The target is the protein with UniProt accession Q58428.

Target sequence: SGGKDINYIEVNYEIKKGSLFPPGFVDCNENISYNDEVVLIKDDTFLGIGRALMSGFEMKKAKHGALVNIRNVKS

Starting antibody Fv, numbered sequentially along each chain: VH: QITLKESGPTLVKPTQTLTLTCSFSGFSLTTSGMGVGWIRQPPGKALEWLALIDYDDLKEHTTSLKTRLTISKDTSKNQVVLTMTNMDPVDTATYYCAREYYDWYSGSRYFDYWGQGTTVTVSS VL: ELVLTQPPSVSAAPGQKVTISCSGSSSNIDNNYVSWYQQLPGTAPKLLIYDNNKRPSGIPDRFSGSKSGTSATLGITGLQTGDEADYYCGTFDSYRRGYVFGGGTELTVL

Backbone model:
Amino acid sequence: SGGKDINYIEVNYEIKKGSLFPPGFVDCNENISYNDEVVLIKDDTFLGIGRALMSGFEMKKAKHGALVNIRNVKS
Amino acid sequence: QITLKESGPTLVKPTQTLTLTCSFSGFSLTTSGMGVGWIRQPPGKALEWLALIDYDDLKEHTTSLKTRLTISKDTSKNQVVLTMTNMDPVDTATYYCAREYYDWYSGSRYFDYWGQGTTVTVSS
Amino acid sequence: ELVLTQPPSVSAAPGQKVTISCSGSSSNIDNNYVSWYQQLPGTAPKLLIYDNNKRPSGIPDRFSGSKSGTSATLGITGLQTGDEADYYCGTFDSYRRGYVFGGGTELTVL
């Protein structure tokens, strides 16, 4: 239920504006759709906001290409 | 010295299956970041990417031809094979294989070495 | 339908400068690395620019690449007749899950 309501993407590093690529990806809500606004988190801490470049289902399988356009970074 | 060479039939009939082999040397598909892709070019027309297979056995196919394309590799022979079913005259083109370099960490991706190409004509 | 749009042709005199544009989207050019390929008449394509703006060994510095947003540009200065060729941009498209080439640009040196 909570996962359905939140377009989260979990990452393994401190992000900056730009593109999220597969090595930085940990997990996500697989119901995310292309071009959705997403929240980026690390260890349950909000890091910033981005736009999905593919579905969450595809992100979990992706090995190539940018997953997210990171638009805003906190701190 | 990195080289790639395409081989296969130069003439096929409509509905037949085309099988092309890319034989390469100077690199291995066991090396991280290495891949081999197929690109075609109809006479006087633009390049069209078709498929890729990489060192980690990742396979990609252009969406419009996905049901017609199969790509495989034999790393011991340094070969990659492309199969395309149900050939049609519009598939007449020069077919190239090319080495893809991919850097997992940066996301860098490009085709740095290309074969000379093989021309395939599809005609009754 | 073209995913990456390039002008069909460009021309300039020897010694001049020309630019070739490549227009795409957020799922390709904006967020993925762009490469440029040169195809001389009757030959296979050759990598000219990778990672948006880097040159492989052997490519002279009069060839340059750049990108801004969803658009990429190849620049060629000091044009020579040997530069007459077709030029293609290429990049990964995250939404389409595959590589895409532009439609190509024919450069004529007058």
């Amino acid at each position: 239920s909570g996962g359905k309501d939140i377009n989260y993407i979990e990452v393994n590093y401190e992000i900056k504006k730009g593109s999220l690529f597969p090595p930085g990806f940990v997990d996500c809500n697989e119901n995310i759709s292309y071009n959705d606004e997403v929240v980026l988190i690390k260890d349950d801490t909000f890091l910033g906001i981005g736009r999905a470049l593919m579905s969450g289902f595809e992100m979990k399988k992706a090995k190539h290409g940018a997953l997210v356009n990171i638009r805003n970074v906190k701190s | 010295q990195i080289t790639l060479k395409e081989s296969g039939p130069t003439l096929v009939k409509p509905t037949q299956t085309l099988t092309l082999t890319c034989s390469f040397s100077g690199f291995s598909l066991t090396t991280s970041g290495m891949g081999v892709g197929w690109i075609r070019q109809p006479p006087g027309k633009a390049l069209e990417w078709l498929a890729l297979i990489d060192y980690d056995d990742l396979k990609e196919h252009t969406t419009s031809l996905k049901t017609r394309l199969t790509i495989s590799k034999d790393t011991s022979k340094n070969q990659v094979v492309l199969t395309m079913t149900n050939m049609d005259p519009v598939d007449t083109a020069t077919y190239y294989c090319a080495r893809e370099y991919y850097d997992w960490y940066s996301g860098s991706r490009y085709f740095d070495y290309w074969g000379q190409g093989t021309t395939v004509t599809v005609s009754s | 339908e073209l995913v990456l749009t390039q002008p069909p042709s460009v021309s300039a005199a020897p010694g001049q400068k020309v630019t070739i544009s490549c227009s795409g989207s957020s799922s390709n050019i904006d967020n993925n690395y762009v490469s440029w390929y040169q195809q001389l008449p009757g030959t296979a394509p050759k990598l000219l620019i990778y990672d948006n703006n880097k040159r492989p060994s052997g490519i002279p510095d009069r060839f340059s690449g750049s990108k801004s947003g969803t658009s990429a540009t190849l620049g060629i200065t000091g044009l020579q007749t040997g530069d007459e060729a077709d030029y293609y941009c290429g990049t990964f498209d995250s939404y389409r899950r595959g590589y895409v080439f532009g439609g190509g640009t024919e450069l004529t040196v007058l």

All structures and binding outcomes here are computed predictions, and none comes from a laboratory measurement.

Problem. VH Arg109, in CDR-H3, lies against target His64 and hydrogen-bonds to it. What does R109N do?

Solution. Predicted affinity rises, and this variant becomes the template, the design on which further replacements are made. Asn109 has no stable contact with the target, and VH Glu60 also loses its hydrogen bond to His64. The contacts do not explain the gain, though removing a long, positive side chain near target His64 and Lys63 may help.

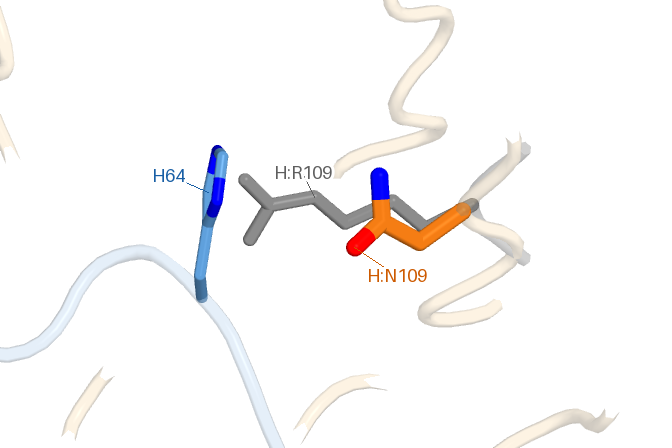
VH R109N beside target His64, with the old side chain gray, the new one orange and the target residue blue. Dashes in these pictures mark polar contacts in a single prediction; some don't hold up in repeat predictions, and the text doesn't count them.

Problem. VL Asp30, in CDR-L1, only grazes target Asn69. Does the longer acid of D30E matter?

Solution. The modelled interaction is about as strong as before, so Asp30 stays. Glutamate brushes target Ser19 as well as Asn69 but engages neither firmly.

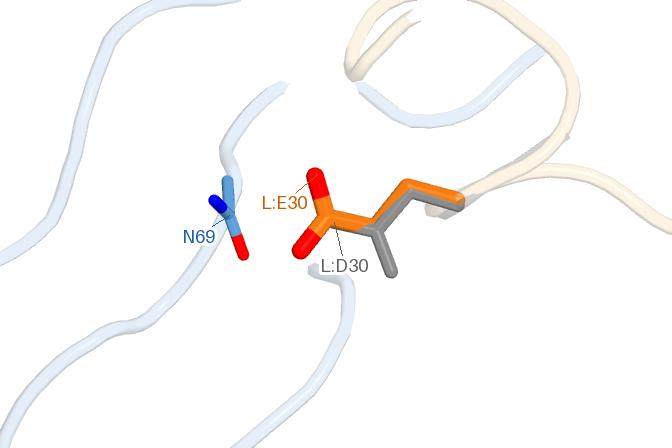
VL D30E near target Asn69.

Problem. In the template, VH Asp56 of CDR-H2 has no lasting contact with the target. What follows from the large ring of D56W?

Solution. Predicted affinity holds level, and the template is kept. Trp56 rests against target Lys63, and VH Asp54 gains a hydrogen bond to target His64, but VH Leu58 leaves Lys63. These changes may cancel.

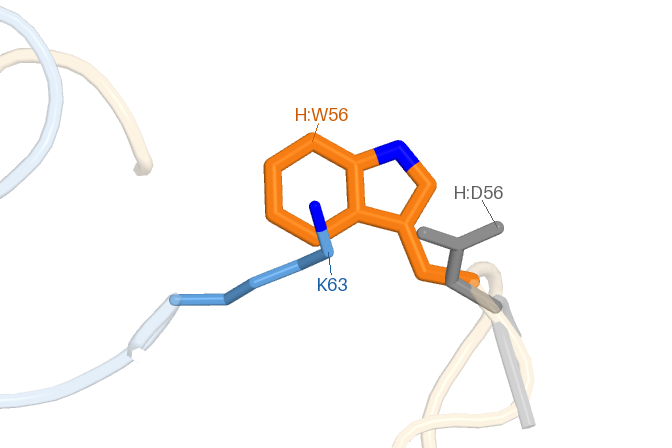
VH D56W with target Lys63.

Problem. Return to VL Asp30, at the fringe of target Asn69. What if D30T removes its charge?

Solution. The variant is equivalent by the score and is set aside. Thr30 makes no stable contact, while VH Asp56 settles against target Lys63. With aspartate, glutamate and threonine performing alike, VL position 30 seems to contribute little.

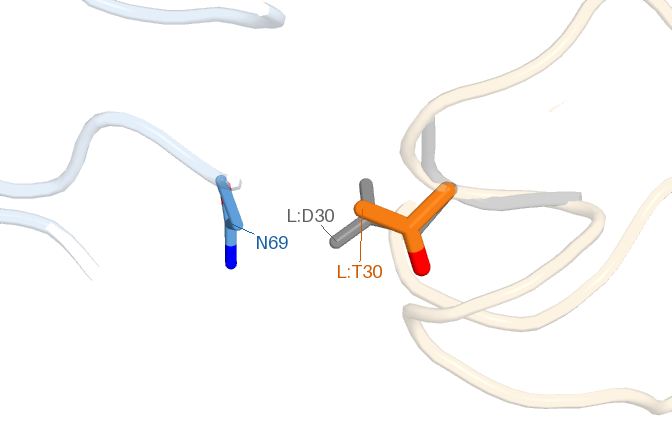
VL D30T near target Asn69.

Problem. VH Tyr102, in CDR-H3, hydrogen-bonds to the backbone of target Lys63 and leans on His64. How does the smaller ring of Y102H fare?

Solution. Expected affinity hardly moves, and Tyr102 stays. Histidine keeps the contact with His64 but loses the backbone bond. A new hydrogen bond from VH Glu100 to His64 may compensate.

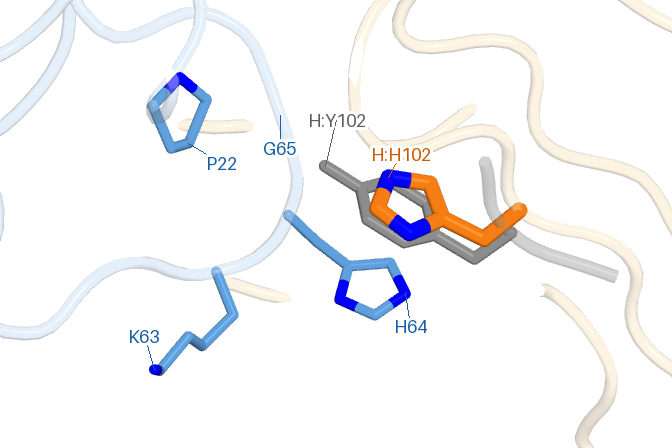
VH Y102H among target Pro22, Lys63, His64 and Gly65.

Problem. VL Phe92, in CDR-L3, covers target His64 and Gly65. What happens when F92M swaps its ring for a flexible chain?

Solution. Predicted binding is essentially unchanged, so the template stands. Met92 only skims those residues, VH Leu58 and Trp104 lose some contacts, and VL Tyr33 meets target Phe21. The interface seems able to redistribute its packing.

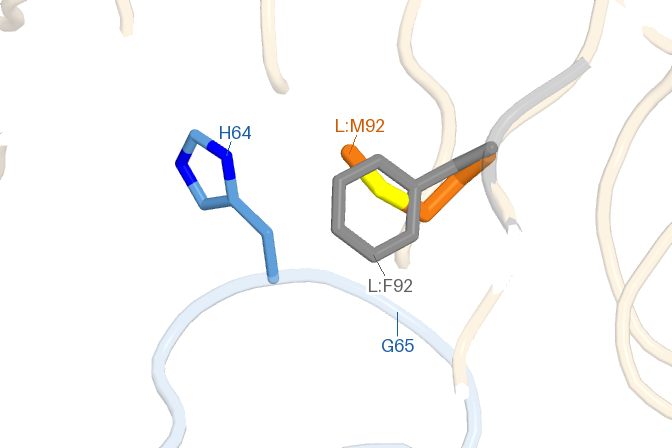
VL F92M beside target His64 and Gly65.

Problem. VL Ser27, in CDR-L1, scarcely reaches target Tyr34 and Leu53. What is the effect of S27Y?

Solution. The replacement is predicted to strengthen binding and joins VH R109N in the template. Tyr27 lies against both residues, and its ring probably covers a hydrophobic surface that serine is too short to reach. Shifts in VH may also count: Asp56 gains contact with target Lys63, and Glu100 and Asn109 with His64, while Leu58 withdraws from His64 and Trp104 from target Pro22 and Pro23.

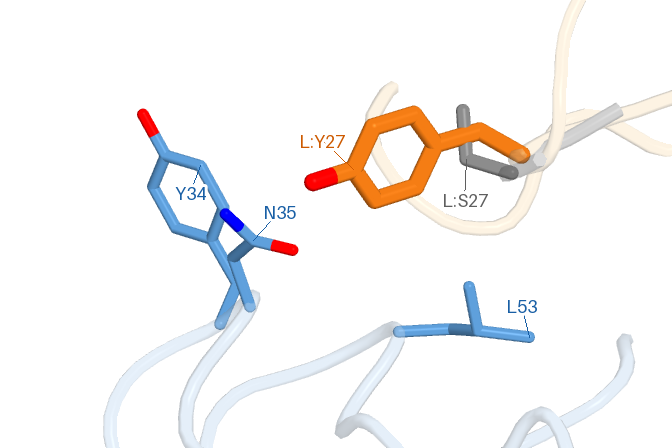
VL S27Y with target Tyr34, Asn35 and Leu53.

Problem. VH Trp104, in CDR-H3, now just brushes target Pro23. Does a different aromatic residue, W104Y, change anything?

Solution. The variant ties with the template by the score and is not kept. Tyr104 is equally marginal at Pro23. VH Tyr55 and Glu60 pick up contacts with target Lys63 and His64 respectively, perhaps offsetting the loss of the salt bridge from VH Asp56 to Lys63.

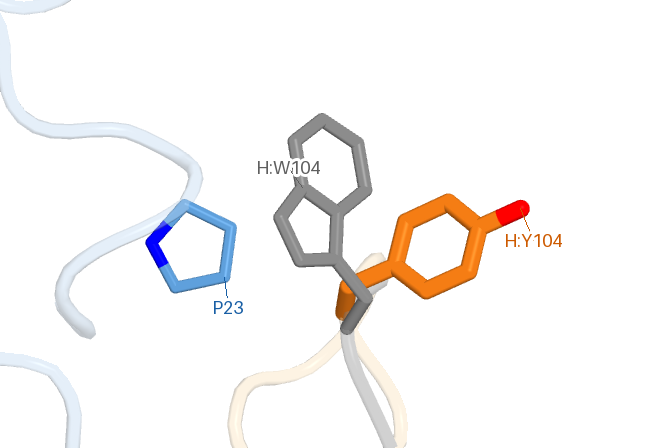
VH W104Y near target Pro23.

Problem. VH Glu60, in CDR-H2, has no steady partner on the target, and VH Trp104 still grazes Pro23. What comes of E60W/W104M?

Solution. The modelled interaction gets weaker, and the pair is dropped. Trp60 presses on target Lys63 and His64, while Met104 remains at the edge of Pro23. VH Leu52 and VL Asn32 gain packing, but VH Asp56 loses its packing with Lys63, as does VL Ser94 with target Met54. The bulky ring may disturb the fit, although this variant alone cannot separate the two replacements.

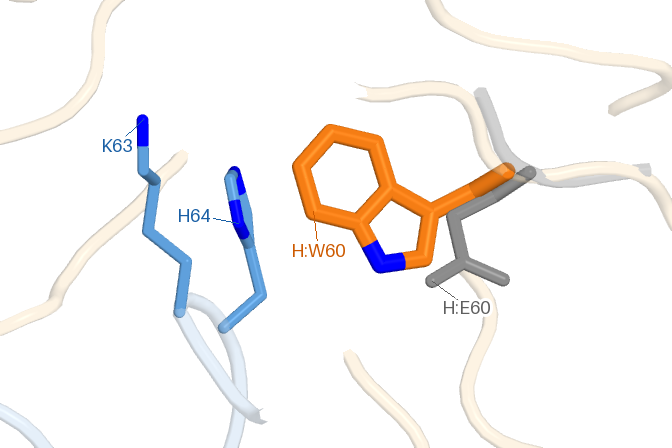
VH E60W with target Lys63 and His64.

Problem. VH Gly107, in CDR-H3, passes lightly by target Phe21, Pro23 and Gly65. What does adding a side chain with G107D do?

Solution. Predicted affinity falls, so Gly107 stays. Asp107 sits against Phe21 and VH Leu58 regains target His64, but the hydrogen bonds from VH Glu100 to His64 and from VH Tyr102 to the target Lys63 backbone disappear. A carboxylate probably suits this nonpolar spot poorly, and the loop may need glycine's flexibility.

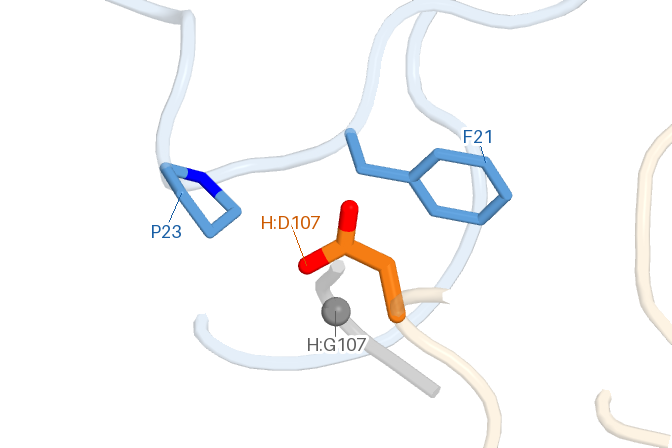
VH G107D beside target Phe21 and Pro23.

Problem. Consider again VH Trp104 and its glancing contact with target Pro23. How does W104M fare alone?

Solution. It is superior by the score and enters the template. Met104 hardly meets Pro23 either, and no other contact changes, so the contacts offer no explanation. Since tyrosine makes no difference here, a flexible chain may suit the loop better than a ring. The result also points to E60W as the harmful member of the earlier pair.

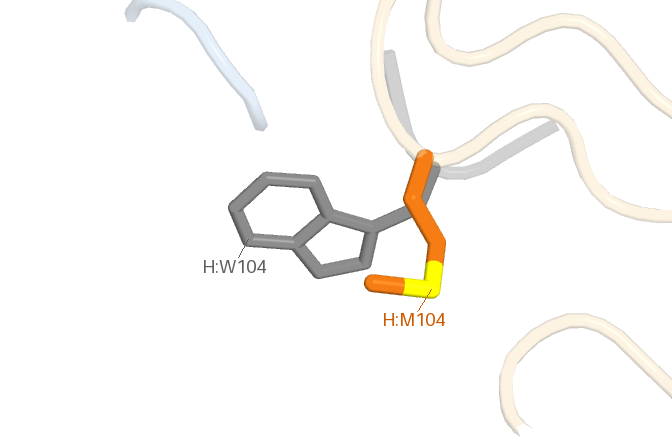
VH W104M, with no target residue close enough to draw.

Problem. VL Tyr33, in CDR-L1, rests on target Phe21, and VL Tyr95, in CDR-L3, on target Tyr34. What is the result of Y33T/Y95F?

Solution. The pair is expected to reduce affinity sharply and is discarded. Phe95 still meets Tyr34, whereas Thr33 has no stable contact. VH contacts also rearrange, with Leu52 and Leu58 taking over from Glu100 and Asn109 at target His64. Losing the aromatic contact with Phe21 is the likelier cause, but neither replacement is tested alone.

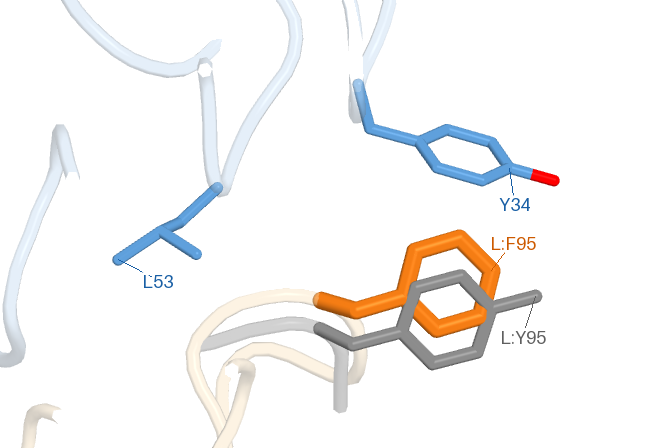
VL Y95F with target Tyr34 and Leu53.

Problem. VL Arg97, in CDR-L3, lies along target Glu58 and forms a salt bridge with it. What happens with R97K, which keeps the charge?

Solution. Predicted binding stays much the same, and Arg97 is retained. Lys97 trades Glu58 for target Met54, while VL Ser94 loses Met54 and VL Tyr27 loses target Tyr34. The salt bridge appears dispensable, perhaps because water competes for both charges.

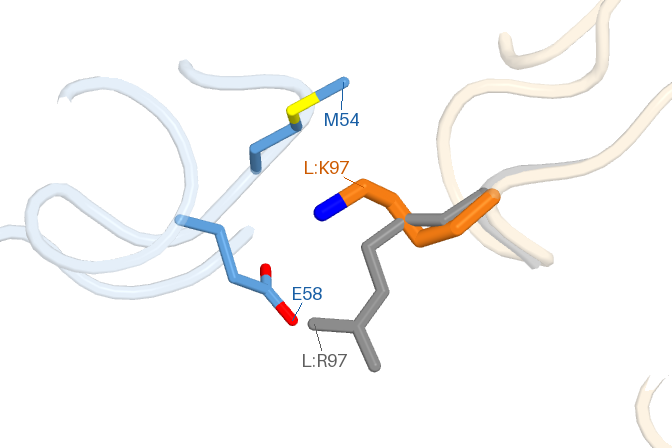
VL R97K near target Met54 and Glu58.

Problem. VL Ser94, in CDR-L3, touches target Met54 and hydrogen-bonds to the backbone of target Ala66. What does a ring do here, in S94F?

Solution. The variant is far inferior by the score, and Ser94 stays. Phenylalanine has no hydroxyl for that bond and lies against target Tyr34 instead. VL Tyr27 loses both Tyr34 and Leu53, and a VL Asn31 hydrogen bond moves from target Ser19 to Asn69. The new ring probably competes with Tyr27 for one patch while also removing a polar anchor.

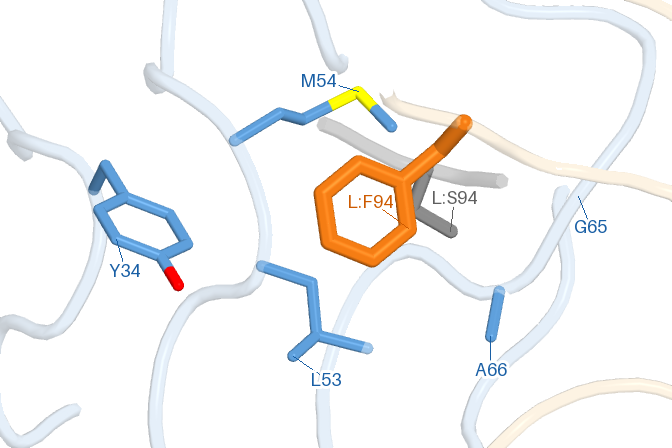
VL S94F among target Tyr34, Leu53, Met54, Gly65 and Ala66.

The best design of the series carries VH W104M/R109N and VL S27Y, and it is predicted to bind far more strongly than the starting Fv.

Final sequence: VH: QITLKESGPTLVKPTQTLTLTCSFSGFSLTTSGMGVGWIRQPPGKALEWLALIDYDDLKEHTTSLKTRLTISKDTSKNQVVLTMTNMDPVDTATYYCAREYYDMYSGSNYFDYWGQGTTVTVSS VL: ELVLTQPPSVSAAPGQKVTISCSGSSYNIDNNYVSWYQQLPGTAPKLLIYDNNKRPSGIPDRFSGSKSGTSATLGITGLQTGDEADYYCGTFDSYRRGYVFGGGTELTVL

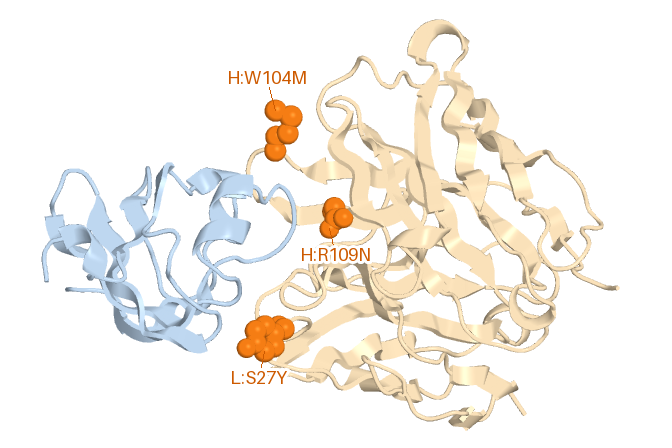
The final complex, with the target pale blue, the binder pale orange and the side chains that differ from the start as orange spheres.

What, then, does this target want from a binder? Around target Lys63 and His64, the predictions favor acidic and neutral partners. In the confidently modelled final interface, VH Asp54 and Asp56 form salt bridges with Lys63, VH Glu100 hydrogen-bonds to His64, and VH Tyr102 contacts both. Asparagine is preferred to arginine at VH 109, and methionine to either ring tried at VH 104.

On the target's hydrophobic surfaces, the predictions favor aromatic side chains from VL: Tyr27 on target Tyr34 and Leu53, Tyr95 on Tyr34, and probably Tyr33 on Phe21. Small polar VL residues supply hydrogen bonds, Asn31 to target Ser19, and Asn32 and Ser94 to the Ala66 backbone. VL positions 30, 92 and 97 and VH positions 56 and 102 tolerate the replacements tried.

The predictions argue against a bulky ring at VL 94, aspartate at VH 107, the VL pair Y33T/Y95F and, by inference, tryptophan at VH 60.